Student: The target is a helix-turn-helix protein from Pseudomonadota: MEYDKDEFDNVTIPFEVVKIKLEQNINSLGAWRIYRNLSQQEVAEKTGLSQSAISQAERKGNRPQKRTREKLAKIYGCTPEQLAV

The starting nanobody, numbered sequentially, is: QVQLQESGGGLVQAGGSLRLSCAASGRGELVLLMGWFRKAPGKEREFVAAITWSSDSTYYADSVKGRFAFSRDNAKNTVYLQMNSLKPEDTAVYYCVADFLTPLNGDPDKMTRYWGQGTQVTVSS

The two are predicted to dock like this:
Amino acid sequence: MEYDKDEFDNVTIPFEVVKIKLEQNINSLGAWRIYRNLSQQEVAEKTGLSQSAISQAERKGNRPQKRTREKLAKIYGCTPEQLAV
Amino acid sequence: QVQLQESGGGLVQAGGSLRLSCAASGRGELVLLMGWFRKAPGKEREFVAAITWSSDSTYYADSVKGRFAFSRDNAKNTVYLQMNSLKPEDTAVYYCVADFLTPLNGDPDKMTRYWGQGTQVTVSS
């Protein structure tokens, strides 16, 4: 029995985030950005990262690091756990 | 190491029902979500339904809401899509999709998305 199941027991995400994630074949970072109606450039400006760094972080195979999730969670008004699912 | 196998498709008359199954092979990965997409000739692939493992919440596209029901059987590592009141516009190849986290002994920073091979659903008028 693996350990991460209980870590996610109370993590809920909006329907639209799930739909965007799968329809656009991206990870939760990208889905939350689109859900909040923010461009990659706007997020780059708010984080001090380049737009290309934001784009790369949003690829489906990339699971974002905790530091990145904490920074973006503040911008998207969600929890770091919601960005990991 | 995860494989998804869809089954349960077929030919049915409008108003009929079908039950799709998606069986996941493999163990040790943490399931984050599973879902169904469909692809009809001449159309883009579209979202049908999903279930999040963390909250057991189910999600449906507006076009199928009230007609399709998503469920899971953890003991068999299988999810189901019960499709009722089928219409000719539901005709498509239905694909199962799943997001898994890598086991703790592997690369913990990886999430893997798997797609099934598809099962044909044909609804005649």

Tutor: Every structure and binding outcome here comes from prediction, and none from measurement.

Student: Suppose the first round introduces S54->G + M111->Q into the binder. What happens to binding?

Tutor: Predicted binding increases. The starting design has no reliable placement on the target. Now Q111 in CDR3 hydrogen-bonds to and rests against target R63, while G54 in CDR2 grazes target F8, D9 and N10. Glutamine's amide suits arginine better than methionine does, though either change could be responsible. Both carry forward.

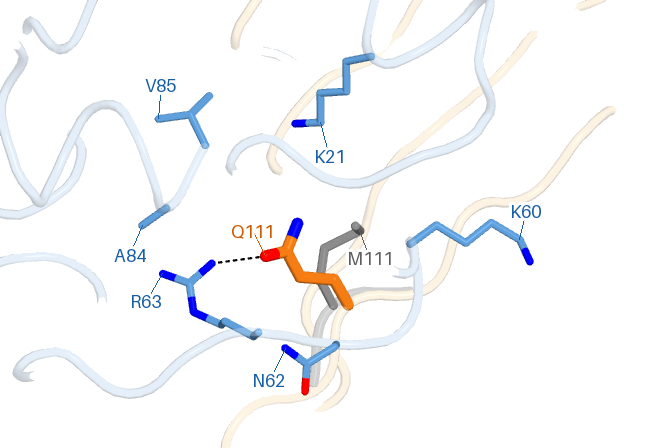
M111->Q near target K60, N62 and R63, with the old side chain gray, the new one orange and target residues blue. Only one of the repeated predictions is pictured each time, with dashes for its possible hydrogen bonds; the text counts only contacts that most of the models share.

Student: What happens to affinity with L32->Y + D107->I?

Tutor: Predicted affinity falls, and the placement becomes uncertain. L32 in CDR1 lies against target F8, where a larger, more polar tyrosine may fit poorly. D107 in CDR3 has no lasting contact, but could still matter. Neither change stays.

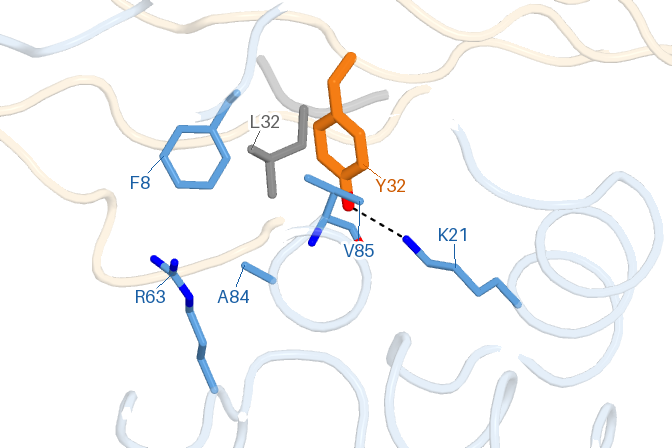
L32->Y near target F8, R63 and V85.

Student: What consequence does Y59->F + G106->A have?

Tutor: Modelled binding becomes much weaker, with no trustworthy pose, so both are dropped. Y59 in CDR2 nestles against target I13, F15 and V18 and hydrogen-bonds to the I13 backbone. Phenylalanine lacks the hydroxyl, a plausible cause, although alanine might also restrict CDR3 at the noncontacting position 106.

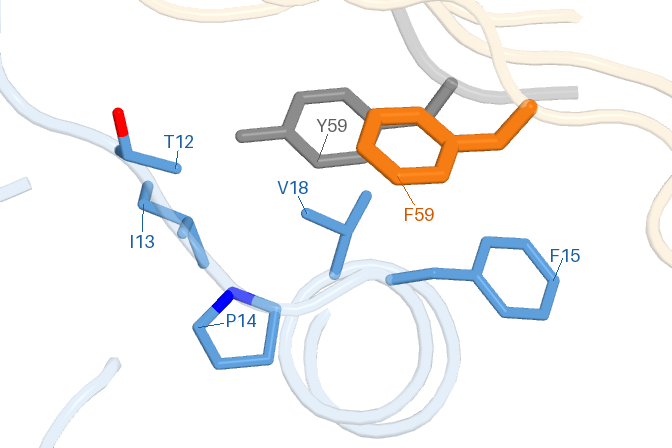
Y59->F near target I13, F15 and V18.

Student: Does S55->F + S57->L + L101->Y + D109->W help or hurt?

Tutor: It hurts badly in the prediction, leaving no dependable pose. In CDR2, S55 touches target N10 and hydrogen-bonds to the V11 backbone, while S57 brushes target T12. In CDR3, L101 meets target Y3, F8 and R63, and D109 forms a salt bridge with that arginine. The bulkier replacements may crowd these sites, and tryptophan forfeits the charge. None is kept.

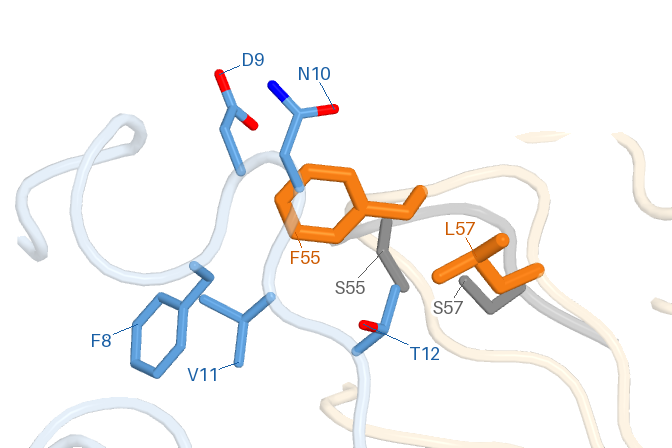
S55->F + S57->L overlaid on the earlier pose, near target N10, V11 and T12.

Student: Is it true that G54->L + S55->M + Y59->E + Q111->E would leave binding unaffected?

Tutor: No, predicted binding drops and the pose is unresolved. The changes add bulk beside target N10, remove the serine hydroxyl near target V11, and put a charge against nonpolar target I13, F15 and V18. E111 could in principle pair with target R63, but its effect is inseparable. The best design so far stands.

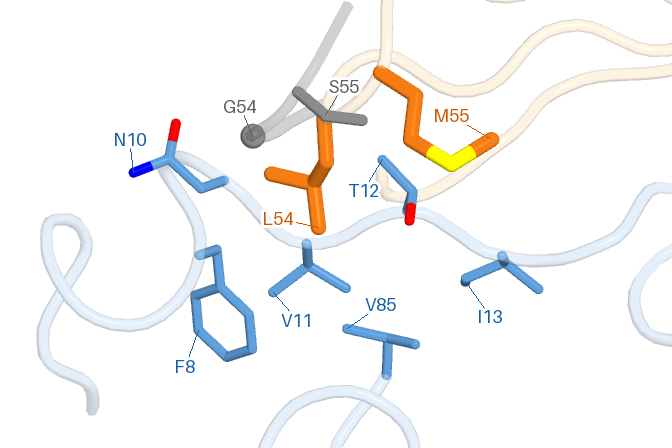
S55->M + G54->L near target F8, N10 and V11.

Student: Suppose E29->S + T52->L comes next. What happens to binding?

Tutor: Computed binding increases greatly. Position 52 in CDR2 shifts from touching target V85 to lying against T12 and I13, where leucine offers more nonpolar surface. In CDR1, E29 has no stable contact, whereas S29 skims target E2, perhaps relieving repulsion. The credit cannot be divided, and both join the best design so far.

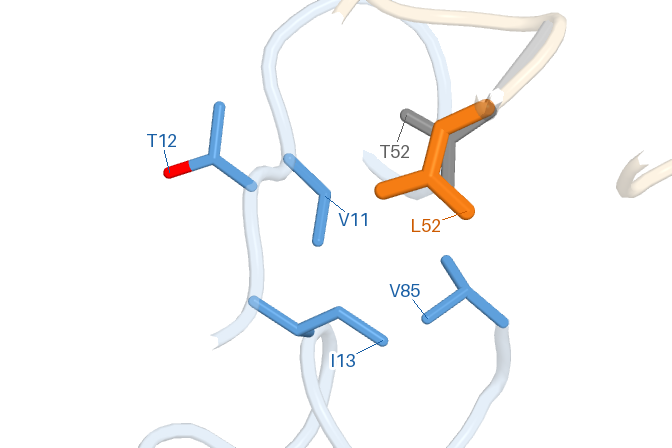
T52->L near target T12, I13 and V85.

Student: What happens to affinity with S29->I + L104->V?

Tutor: Predicted affinity holds roughly steady. Position 29 loses its light touch on target E2, position 104 in CDR3 leaves target R63, and framework F47 leaves target K19. Those contacts seem dispensable, but the changes are not adopted.

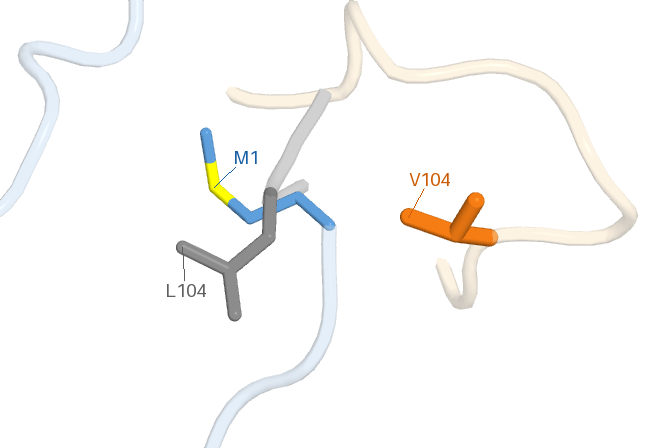
L104->V near target M1, with the old binder overlaid on the new pose.

Student: What consequence does L33->Y + L101->K have?

Tutor: Predicted binding becomes far weaker, without a credible pose. L33 in CDR1 sits against target L22, where tyrosine may be too large. L101 contacts target F8 and R63, so lysine could bring a positive charge beside another. Both leucines stay.

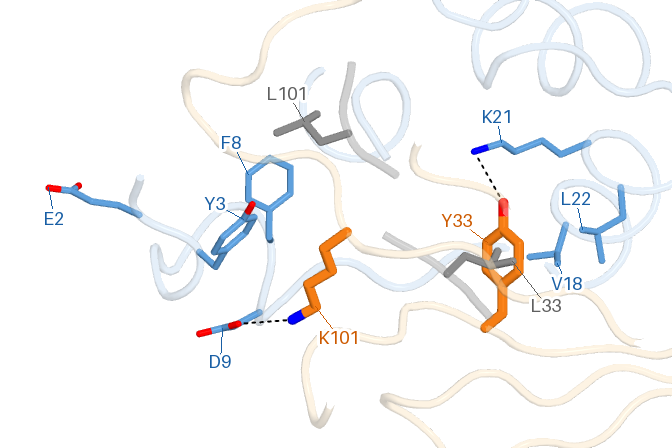
L33->Y + L101->K near target F8, K21 and L22.

Student: Does S55->T + Y59->I + D99->S + L101->I help or hurt?

Tutor: It hurts greatly in the model, and the placement is lost. Serine cannot keep the salt bridge from D99 in CDR3 to target K21, nor isoleucine the Y59 hydrogen bond to target I13. Branching near the backbone at 55 and 101 might also disturb their fit against target N10 and F8, respectively. All are discarded.

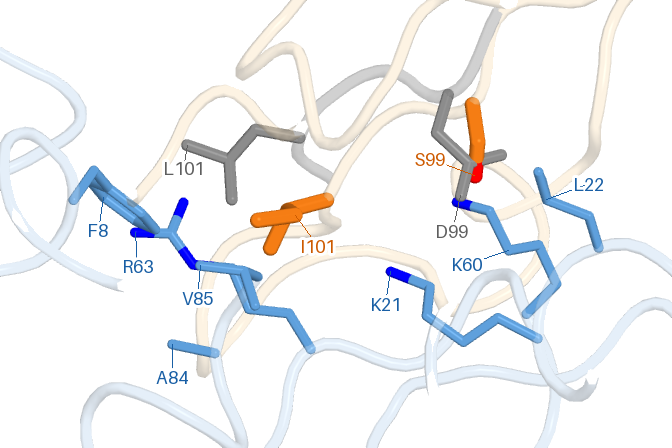
L101->I + D99->S overlaid on the earlier pose, near target F8, K21 and R63.

Student: Would G28->T + M34->V + D109->E + T112->E leave binding unaffected?

Tutor: No, predicted binding rises. In the best design so far, D109 no longer holds a contact. The longer E109 reaches target Y3 and forms a salt bridge with R63, and Q111 regains its hydrogen bond to that arginine. Position 112 stops brushing target K60 and G61, while 28 and 34 in CDR1 make no steady contact either way. Glutamate's reach is a plausible but unisolated explanation. All carry forward.

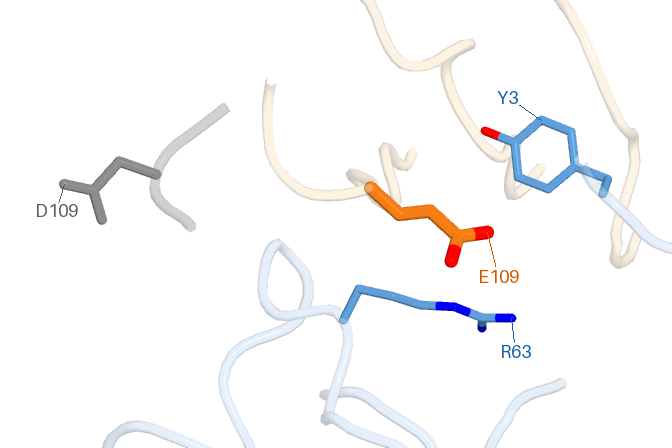
D109->E near target Y3 and R63, with the old binder overlaid on the new pose.

Student: Suppose we introduce L30->G + R113->N. What happens to binding?

Tutor: Modelled binding decreases. In CDR1, L30 and L32 both lose target F8, and Q111 loses its bond to target R63. R113 in CDR3, despite a like charge near target K21, hydrogen-bonds to N25 and the K21 and I26 backbones. N113 loses I26 but bonds to target K60 and the L22 and Q24 backbones. The gains, including L33 against target V18 and K21, apparently do not compensate. Neither change stays.

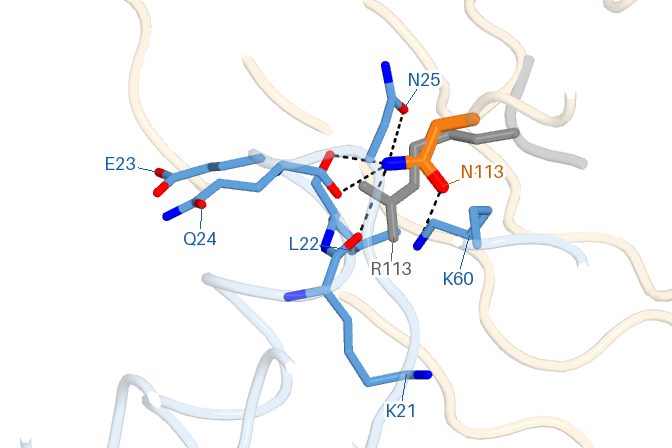
R113->N near target K21, N25 and K60, with the old binder overlaid on the new pose.

Student: What happens to affinity with D99->E + E109->D + Q111->F + R113->N?

Tutor: Computed affinity falls. E99 forms salt bridges with both target K21 and K60, but D109 loses target Y3 and R63, and F111 trades the R63 hydrogen bond for contact with target K60 and G61. N113 again lacks the bond to target I26. Releasing R63 may outweigh the gains, and nothing is kept.

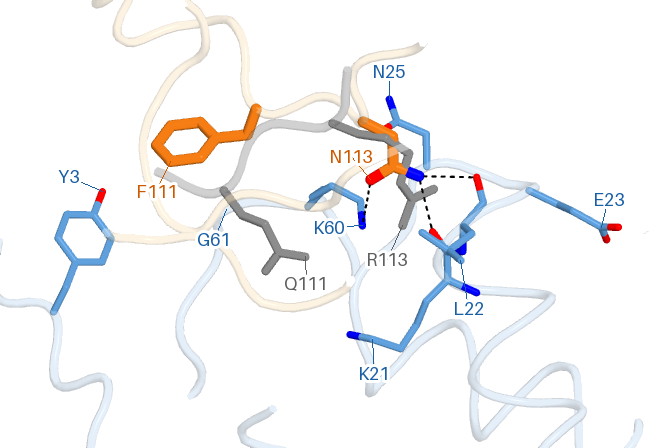
R113->N + Q111->F near target K21, K60 and G61, with the old binder overlaid on the new pose.

Student: What consequence does L30->G + L101->V + T102->E + Q111->E have?

Tutor: Predicted binding becomes weaker, although E111 gains salt bridges with target K21 and R63. G30 swaps target F8 for a backbone bond to D4, V101 keeps target R63 but loses Y3, and E102 finds no steady partner. V97 in CDR3 also leaves target L22. Lost nonpolar contact may cost more than the charges repay. The best design so far remains.

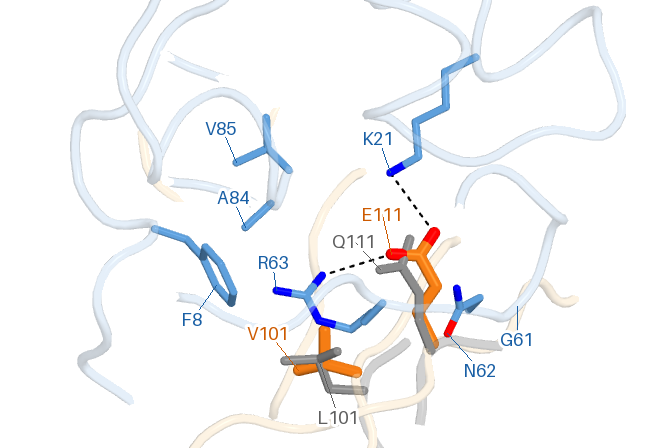
Q111->E + L101->V near target F8, K21 and R63.

Student: Does V31->I + W53->L + P108->S help or hurt?

Tutor: It helps, by prediction, and all are kept. These positions, in CDR1, CDR2 and CDR3 respectively, make no steady target contact before or after, and L30 even loses target F8. The contacts do not explain the gain.

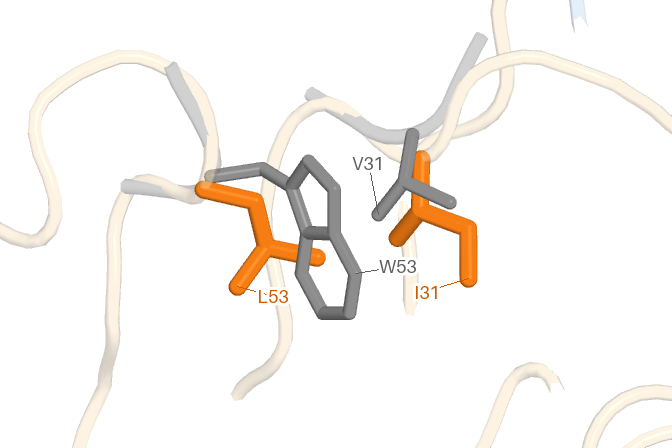
W53->L + V31->I, with no target residue close enough to draw.

Student: Is it true that S55->G + V97->Y would leave binding unaffected?

Tutor: No, predicted binding drops sharply and no reliable pose remains. Glycine removes the serine side chain beside target N10 and V11, while tyrosine may overfill the space V97 occupies against target L22. Both are rejected.

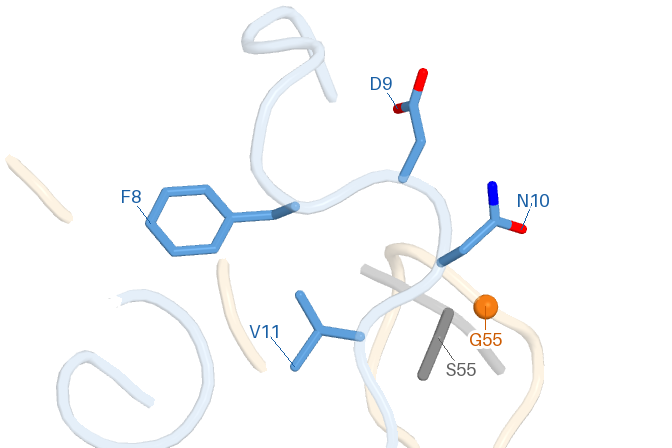
S55->G near target N10 and V11.

Student: Suppose the change is L30->G + L33->I. What happens to binding?

Tutor: Computed binding decreases. L30 now rests on target Y3 and K5, whereas G30 merely grazes D4. I33 moves off target L22 to K21 and V85. New contacts with target M1 and V85 elsewhere seem not to replace the leucines' fit, so both leucines remain.

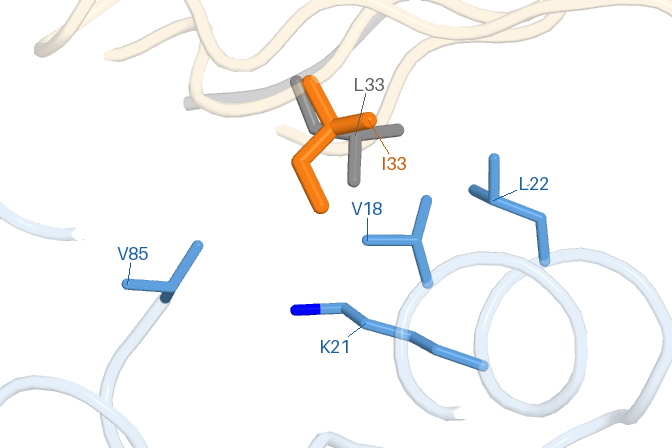
L33->I near target K21, L22 and V85.

Student: What happens to affinity with N105->D + G106->S + R113->N?

Tutor: Predicted affinity falls steeply, so none is adopted. N113 keeps target K60 and the K21 backbone but loses the bonds to N25 and I26. Positions 105 and 106 make no steady contact either way, though they might alter CDR3's shape. Those lost bonds may explain only part of the fall.

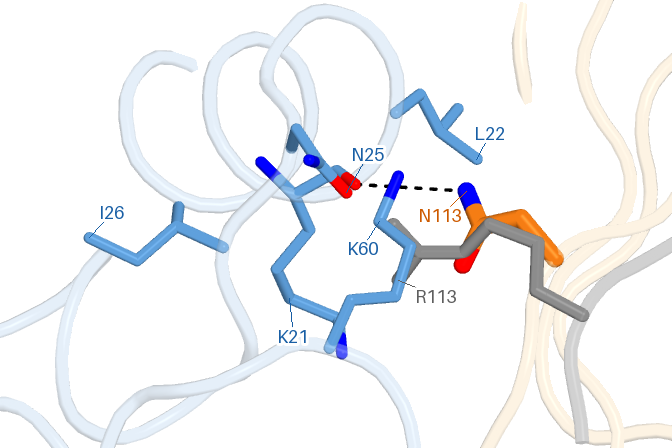
R113->N near target K21, N25 and I26.

Student: Which design comes out best overall?

Tutor: The one from the V31->I + W53->L + P108->S round, with a confident interface and far better predicted binding than the start: QVQLQESGGGLVQAGGSLRLSCAASGRTSLILLVGWFRKAPGKEREFVAAILLGSDSTYYADSVKGRFAFSRDNAKNTVYLQMNSLKPEDTAVYYCVADFLTPLNGDSEKQERYWGQGTQVTVSS

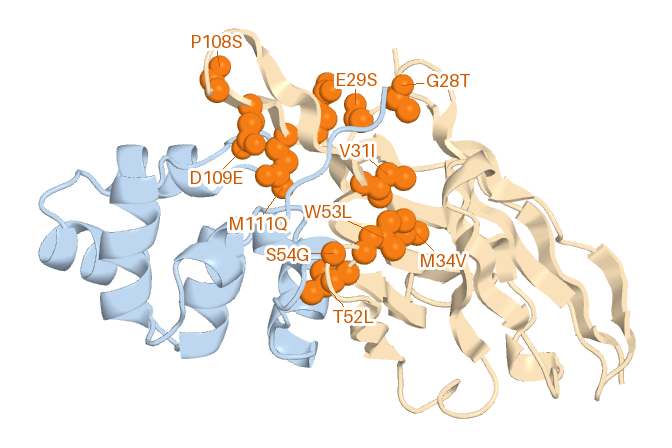
The final complex, with the target pale blue, the binder pale orange and side chains that differ from the start as orange spheres.

Student: What does this target want from a binder?

Tutor: The predictions favor nonpolar cover on its helical face: binder L33, F37 and V97 against target L22, and F47 against target F15 and K19. Along the target's V11 to I13 loop, they favor leucine at 52, with serine at 55 and tyrosine at 59 bonding to the backbone. Binder L30, L32, L101 and P103 cover the patch formed by target Y3, K5 and F8.

They also favor acidic or polar partners for the basic residues: D99 for target K21, E109 for target K5 and R63, and Q111 for R63. Binder R113 supplies hydrogen bonds around target N25 and I26.

Avoid replacing S55, Y59 or L101, putting tyrosine at 32, 33 or 97, or shortening L30 or R113. Every such variant has weaker predicted binding, though always alongside other changes, so no single position is proven responsible.